A nanobody against a MoaD/ThiS family protein

The target, a MoaD/ThiS family protein from unclassified Elusimicrobiota, had this sequence: MRIKVRLFGHFIQRFGFTEHELEVSAPFTAAKLIARLGMEGVPHMMAKNGKAIRPSQRLKNGDRIVIAPIFSGG

The starting nanobody was: DVQLVESGGGLVQPGGSLRLSCAYSGSISSINLVDWYRQAPGKERELVAGILRDLLPGADSTNYADSVKGRFTISRDSAKNTVYLQMNSLKPEDTAVYYCNAPVRRGGESYNYWGQGTQVTVSS

Co-folded model of the target and the binder:
Amino acid sequence: MRIKVRLFGHFIQRFGFTEHELEVSAPFTAAKLIARLGMEGVPHMMAKNGKAIRPSQRLKNGDRIVIAPIFSGG
Amino acid sequence: DVQLVESGGGLVQPGGSLRLSCAYSGSISSINLVDWYRQAPGKERELVAGILRDLLPGADSTNYADSVKGRFTISRDSAKNTVYLQMNSLKPEDTAVYYCNAPVRRGGESYNYWGQGTQVTVSS
Repeated sequence: MRIKVRLFGHFIQRFGFTEHELEVSAPFTAAKLIARLGMEGVPHMMAKNGKAIRPSQRLKNGDRIVIAPIFSGG
Repeated sequence: DVQLVESGGGLVQPGGSLRLSCAYSGSISSINLVDWYRQAPGKERELVAGILRDLLPGADSTNYADSVKGRFTISRDSAKNTVYLQMNSLKPEDTAVYYCNAPVRRGGESYNYWGQGTQVTVSS
């Protein structure tokens, strides 16, 4: 399945890309996406197709994922 | 006019090793995220390994598919704009065309580039 990831805010400069498309085998979770990108230790929020998403949720072919910074301590 | 070029594929016996290279060519200067994919005949393309430069601490993060952990190592030579995939303890199921893939930032947008692939054959 194909997942399109878009970075927002200072993540674009920090990681050097705006958008990336991944091809992965199902099942694939939001947590696995973060791990695959090497961003596990980076505070962030995620949205799928404009709605907030939990780490355990499965992604589907054609999902558009946004990853953006969190500026609070938690 | 950005081009990713894989090399280093070949025929190897089970248990053998190969090192693949993914070299970028063109006028665009930096690639921070590089992924290796592979595709066996009749199968879907699968993500094998990736490397991402985190510019804030200035360090690389690496990730692997479960099927290659402990056998494959991805690394980067930033001076040569080249990413390597060291493949050890090769198995017949590693037989595939291997592709590198990277987003490249141009004019504030990212464009997704693929190499043409390099064949790896592990013959039993």

The site took in the target's helical Arg14, Phe15 and Arg36, the loop around Phe17, and the strand from Glu19 to Val24. Numbering runs sequentially along each chain, without an antibody scheme. All structures were computed, and every binding change reflects a prediction model's score for the interface rather than a measurement.

The first mutant changed the nanobody's arginine 105 to serine, and was inferior to the starting design by the score. In CDR3, Arg105 had lain against the target's Ile12 and Phe17. The mutant could not be placed reliably, perhaps because serine is too short to cover that greasy patch.

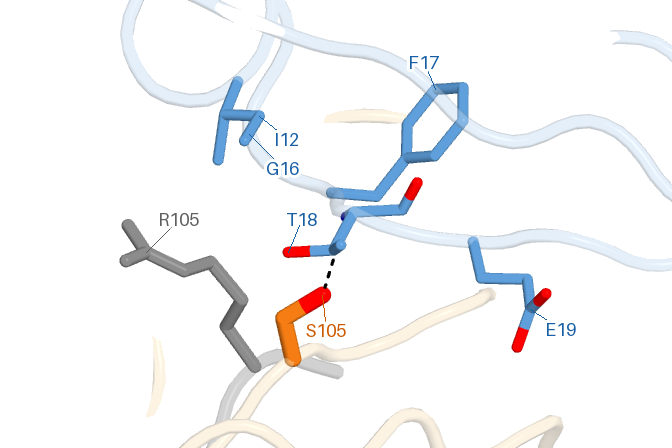
Arginine 105 to serine near the target's Ile12 and Phe17, with the old side chain gray, the new one orange and target residues blue. In every panel, a dashed line is a polar contact in that particular model; the text goes by what most predictions agree on, which may be fewer bonds.

Changing aspartate 35 to glutamate, arginine 53 to tryptophan and proline 103 to asparagine had a strongly negative predicted effect. Asp35 had bonded to the target's His20 and Arg36, Pro103 had rested on Phe17 and His20, and Arg53 had only grazed the site. With no dependable pose, the cause stayed unresolved.

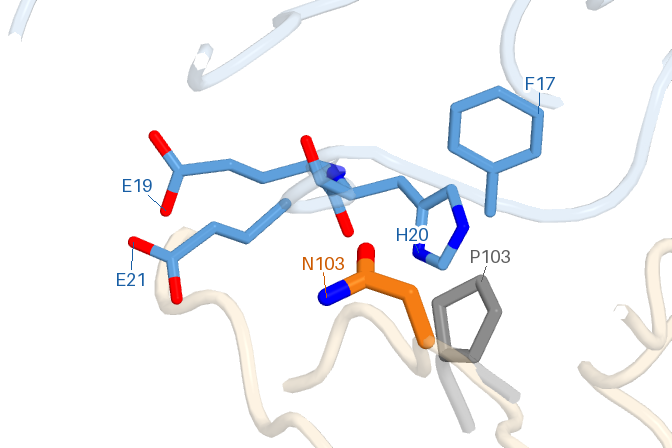
Proline 103 to asparagine beside the target's Phe17 and His20.

The next mutant took leucine 56 to phenylalanine, serine 110 to glutamate and asparagine 112 to threonine, and was expected to hurt greatly. Leu56 had leaned on the target's Arg14, while Asn112 was peripheral. Ser110 had hydrogen-bonded to the backbone of Thr18 and Glu19, where a second glutamate might be repelled, though the pose was too uncertain to tell.

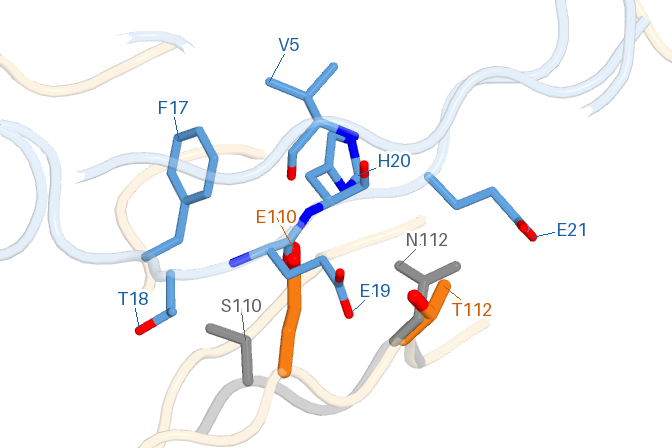
Serine 110 to glutamate and asparagine 112 to threonine, near the target's Thr18 to Glu21.

In CDR2, leucine 52 to isoleucine with aspartate 54 to glutamate was predicted to impair binding. Both original residues had touched the target's Phe15, and Asp54 had formed a salt bridge with Arg14. The mutant kept their chemistry but found no trustworthy pose, suggesting that shape mattered.

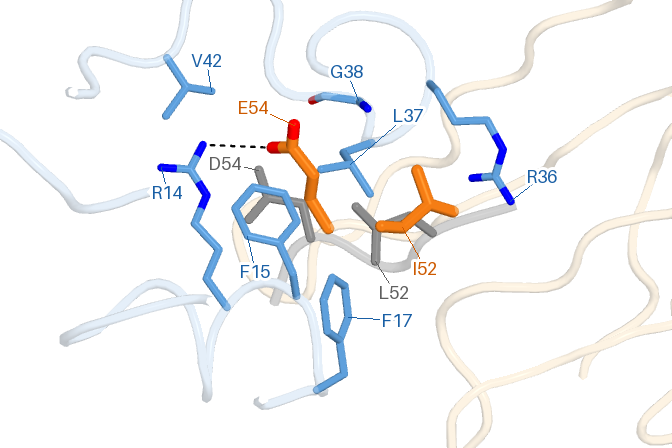
Leucine 52 to isoleucine and aspartate 54 to glutamate, by the target's Arg14 and Phe15.

Leucine 33 to glycine, paired with glycine 50 to leucine, was far inferior by the score. The first change removed a side chain that had covered the target's Phe17 and His20, and the second added bulk near Arg36. Either could explain why no convincing complex emerged.

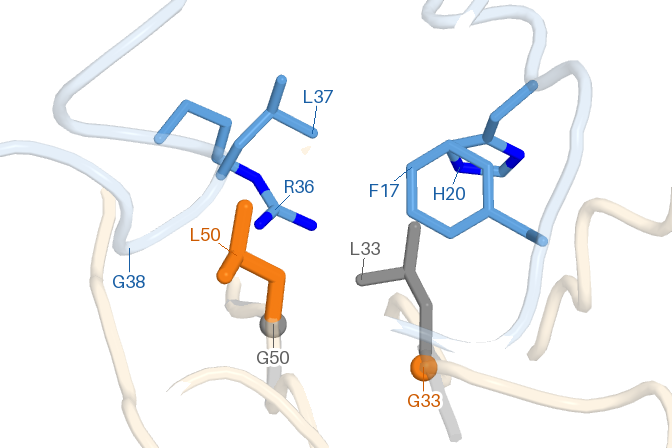
Leucine 33 to glycine and glycine 50 to leucine, with the target's Phe17, His20 and Arg36.

For leucine 52 to threonine alone, the predicted effect was negative, and the placement was unreliable. Like isoleucine, threonine branches close to the backbone, so neither may reproduce leucine's fit against the target's Phe15.

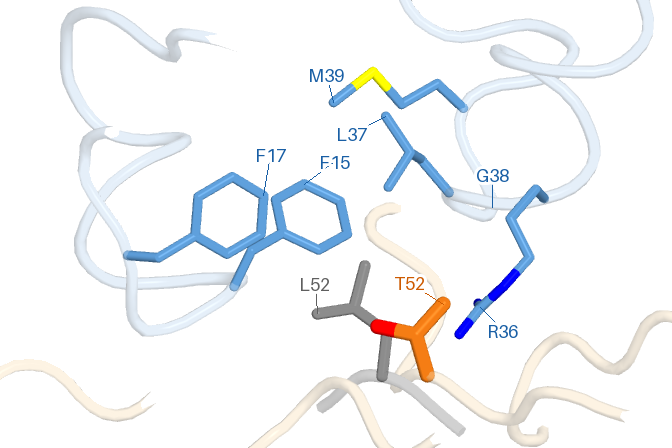
Leucine 52 to threonine next to the target's Phe15.

Serine 29 to tyrosine, leucine 55 to asparagine and leucine 56 to histidine were together predicted to improve binding greatly, and became the running best. Position 29 made no lasting contact before or after. Asn55 kept leucine's packing and backbone bond with the target's Arg14, and added hydrogen bonds to the backbone of Gln13 and Arg14. His56 traded packing for a bond from its own backbone to Arg14. Polar groups plausibly suited this helix end, although no change was tested alone.

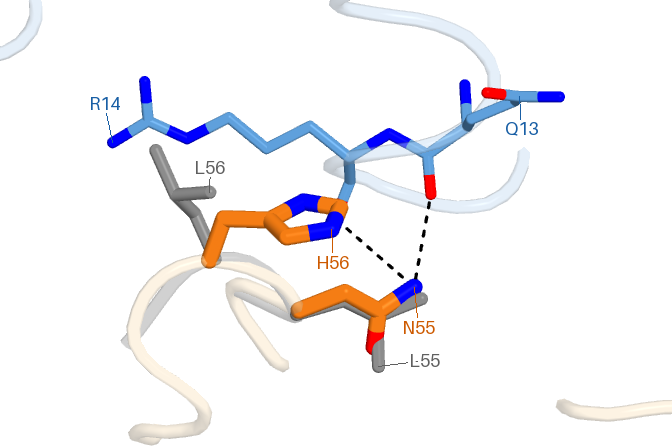
Leucine 55 to asparagine and leucine 56 to histidine, at the target's Gln13 and Arg14.

On that background, asparagine 32 to threonine was expected to hurt badly. Thr32 still sat on the target's Phe15 and Gly16, even adding a hydrogen bond to the Phe15 backbone, and the nanobody's Asn63 gained one to Ala35. However, its Ser110 lost packing on Thr18 and a bond to Glu19, which may have outweighed those gains.

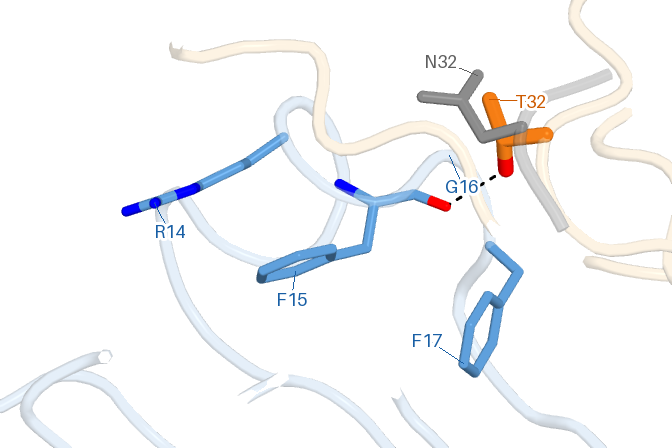
Asparagine 32 to threonine beside the target's Phe15 and Gly16.

A large negative effect was predicted for leucine 33 to arginine with aspartate 35 to glutamine. No reliable pose resulted. Burying a charge against the target's Phe17 could have been costly, as could disturbing the hydrogen bond from Asp35 to His20.

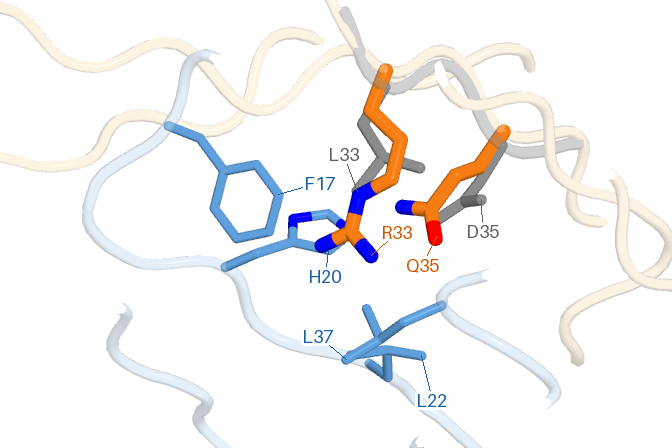
Leucine 33 to arginine and aspartate 35 to glutamine, near the target's Phe17 and His20.

Arginine 105 to leucine with serine 110 to isoleucine was much inferior to the running best by the score. Arg105 had covered the target's Ile12, Gly16 and Phe17, and Ser110 had bonded to the backbone of Thr18 and Glu19. Isoleucine has no hydroxyl to offer there, but the uncertain pose left the changes inseparable.

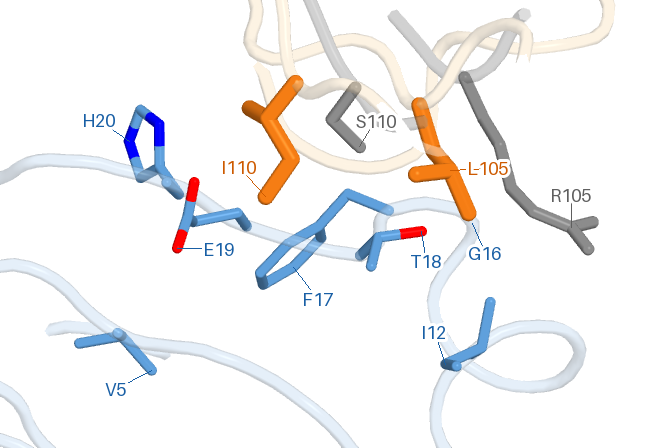
Arginine 105 to leucine and serine 110 to isoleucine, along the target's Ile12 and Gly16 to Glu19.

Isoleucine 28 to threonine with proline 57 to arginine was expected to help, and both were carried forward. Neither original residue had a stable target contact, and afterwards Arg57 merely brushed Arg14. The nanobody's Leu47 gained packing on Val24, while Asn55 and His56 each lost a bond to Arg14 and Ser61 lost packing on Gly38. These contacts did not explain the gain.

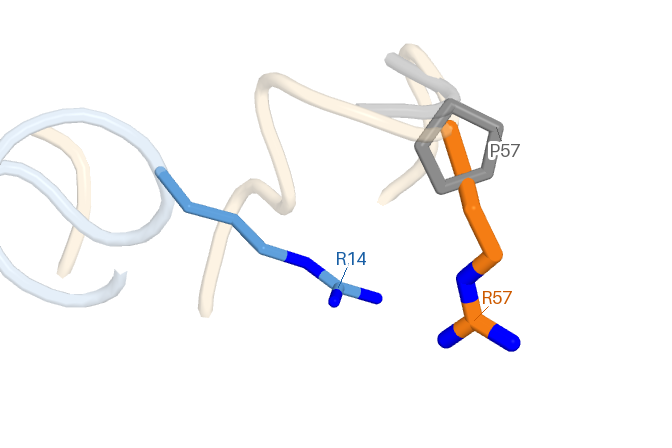
Proline 57 to arginine near the target's Arg14.

Leucine 33 to isoleucine, with asparagine 55 back to leucine, was predicted to impair binding severely. Ile33 still touched the target's Phe17 and His20, but Leu55 could not keep the bond to the Gln13 backbone. Farther away, the nanobody's Leu47 lost contacts with Leu22 and Glu23, and Asp66 lost its salt bridge to Lys32, hinting at a wider shift.

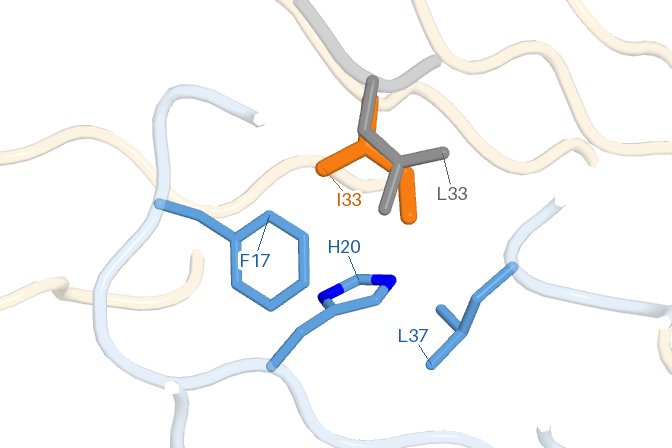
Leucine 33 to isoleucine against the target's Phe17 and His20.

Asparagine 32 to phenylalanine with histidine 56 to glutamine was about level by the score, and was not kept. Phe32 extended its packing to the target's Arg14. Gln56 still touched Arg14 but lacked the hydrogen bond histidine made in the running best, and Asn55 let go of Gln13. Gains and losses may have cancelled.

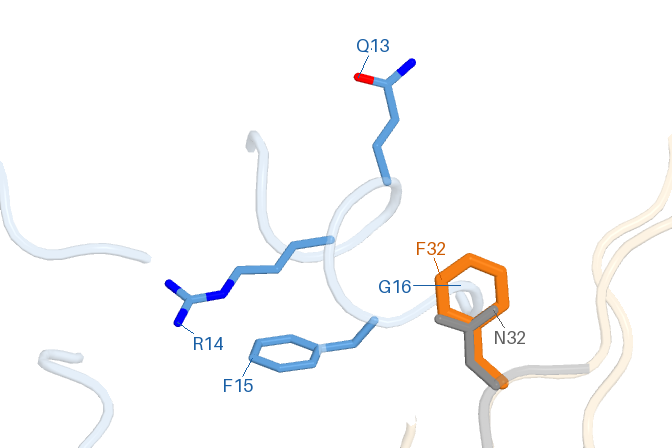
Asparagine 32 to phenylalanine by the target's Arg14, Phe15 and Gly16.

Arginine 105 to leucine, now alone, had a positive predicted effect and gave a new running best. Leu105 touched the target's Gly16 as well as Ile12 and Phe17, probably suiting this nonpolar patch better than a charged side chain. That cast suspicion on Ile110 in the earlier pair, although the backgrounds differed.

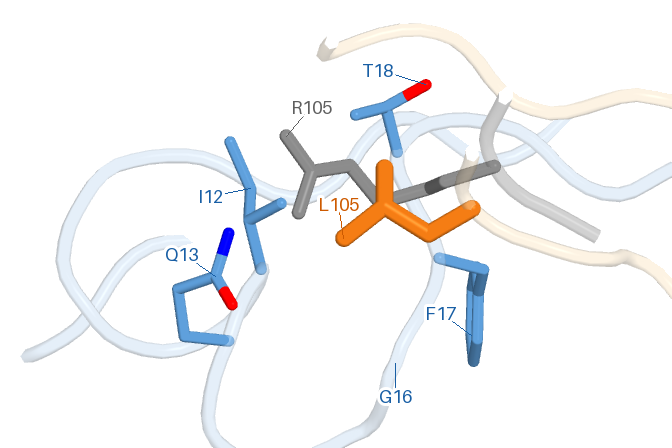
Arginine 105 to leucine over the target's Ile12, Gly16 and Phe17.

Leucine 105 to serine with serine 110 to valine was expected to hurt. Ser105 kept contact with the target's Phe17 and bonded to Thr18, but left Ile12 and Gly16. Val110 still touched Glu19, yet lost every hydrogen bond to Thr18 and Glu19. Swapping the greasy and polar roles apparently fitted less well.

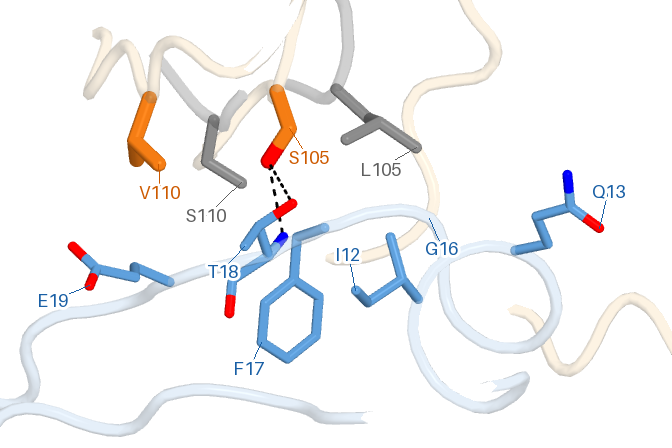
Leucine 105 to serine and serine 110 to valine, near the target's Phe17, Thr18 and Glu19.

Leucine 52 to tyrosine, arginine 53 to leucine and asparagine 55 to aspartate together were far inferior by the score, with no credible pose. Arg53 had been marginal. Tyrosine may have crowded Leu52's place between the target's Phe15 and Gly38, and aspartate lacks the amide that could donate a hydrogen bond to the Gln13 backbone.

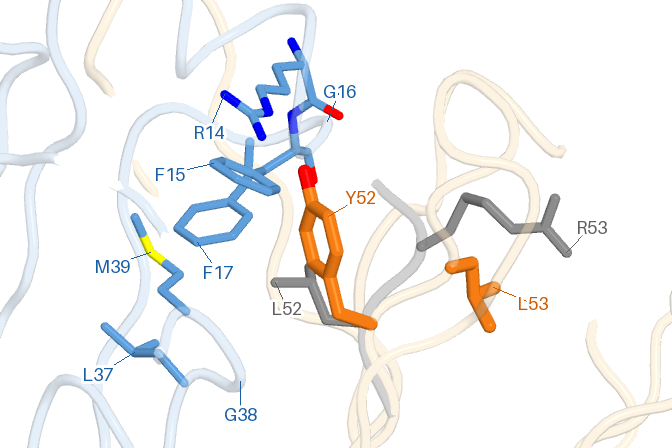
Leucine 52 to tyrosine and arginine 53 to leucine, around the target's Arg14, Phe15 and Gly38.

The best design overall carried Thr28, Tyr29, Asn55, His56, Arg57 and Leu105. It was far superior to the start by the score, with a confidently predicted interface.

Its sequence was: DVQLVESGGGLVQPGGSLRLSCAYSGSTYSINLVDWYRQAPGKERELVAGILRDNHRGADSTNYADSVKGRFTISRDSAKNTVYLQMNSLKPEDTAVYYCNAPVLRGGESYNYWGQGTQVTVSS

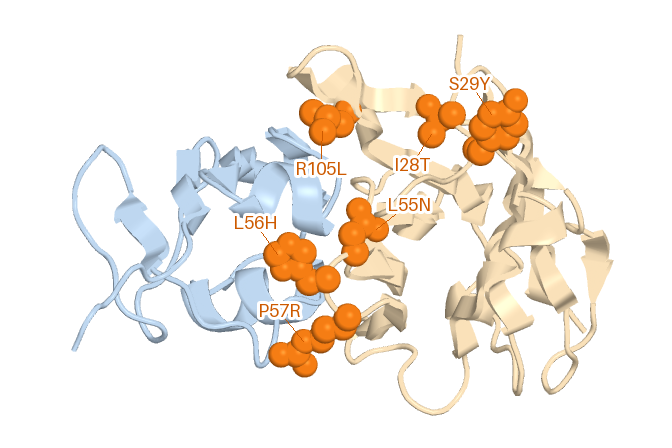
The final complex, with the target pale blue, the nanobody pale orange and side chains differing from the start as orange spheres.

The predictions favored nonpolar cover for the target's aromatic patch: Leu105 on Ile12 and Phe17, Leu52 on Phe15, and Leu33 and Pro103 on Phe17 and His20. Around it they favored polar partners, with Asp54, Asn55 and His56 at Arg14, Asp35 at His20, and Ser110 at Thr18 and Glu19. The nanobody's framework also contributed, untested, through Tyr37, Arg45 and Leu47 at Glu23, Asn63 at Arg36, and Asp66 at Lys32.

They argued against threonine at binder positions 32 and 52, and serine at 105. Mutants that replaced Leu33, Asp35 or Ser110 also scored lower every time, though those changes always came with others.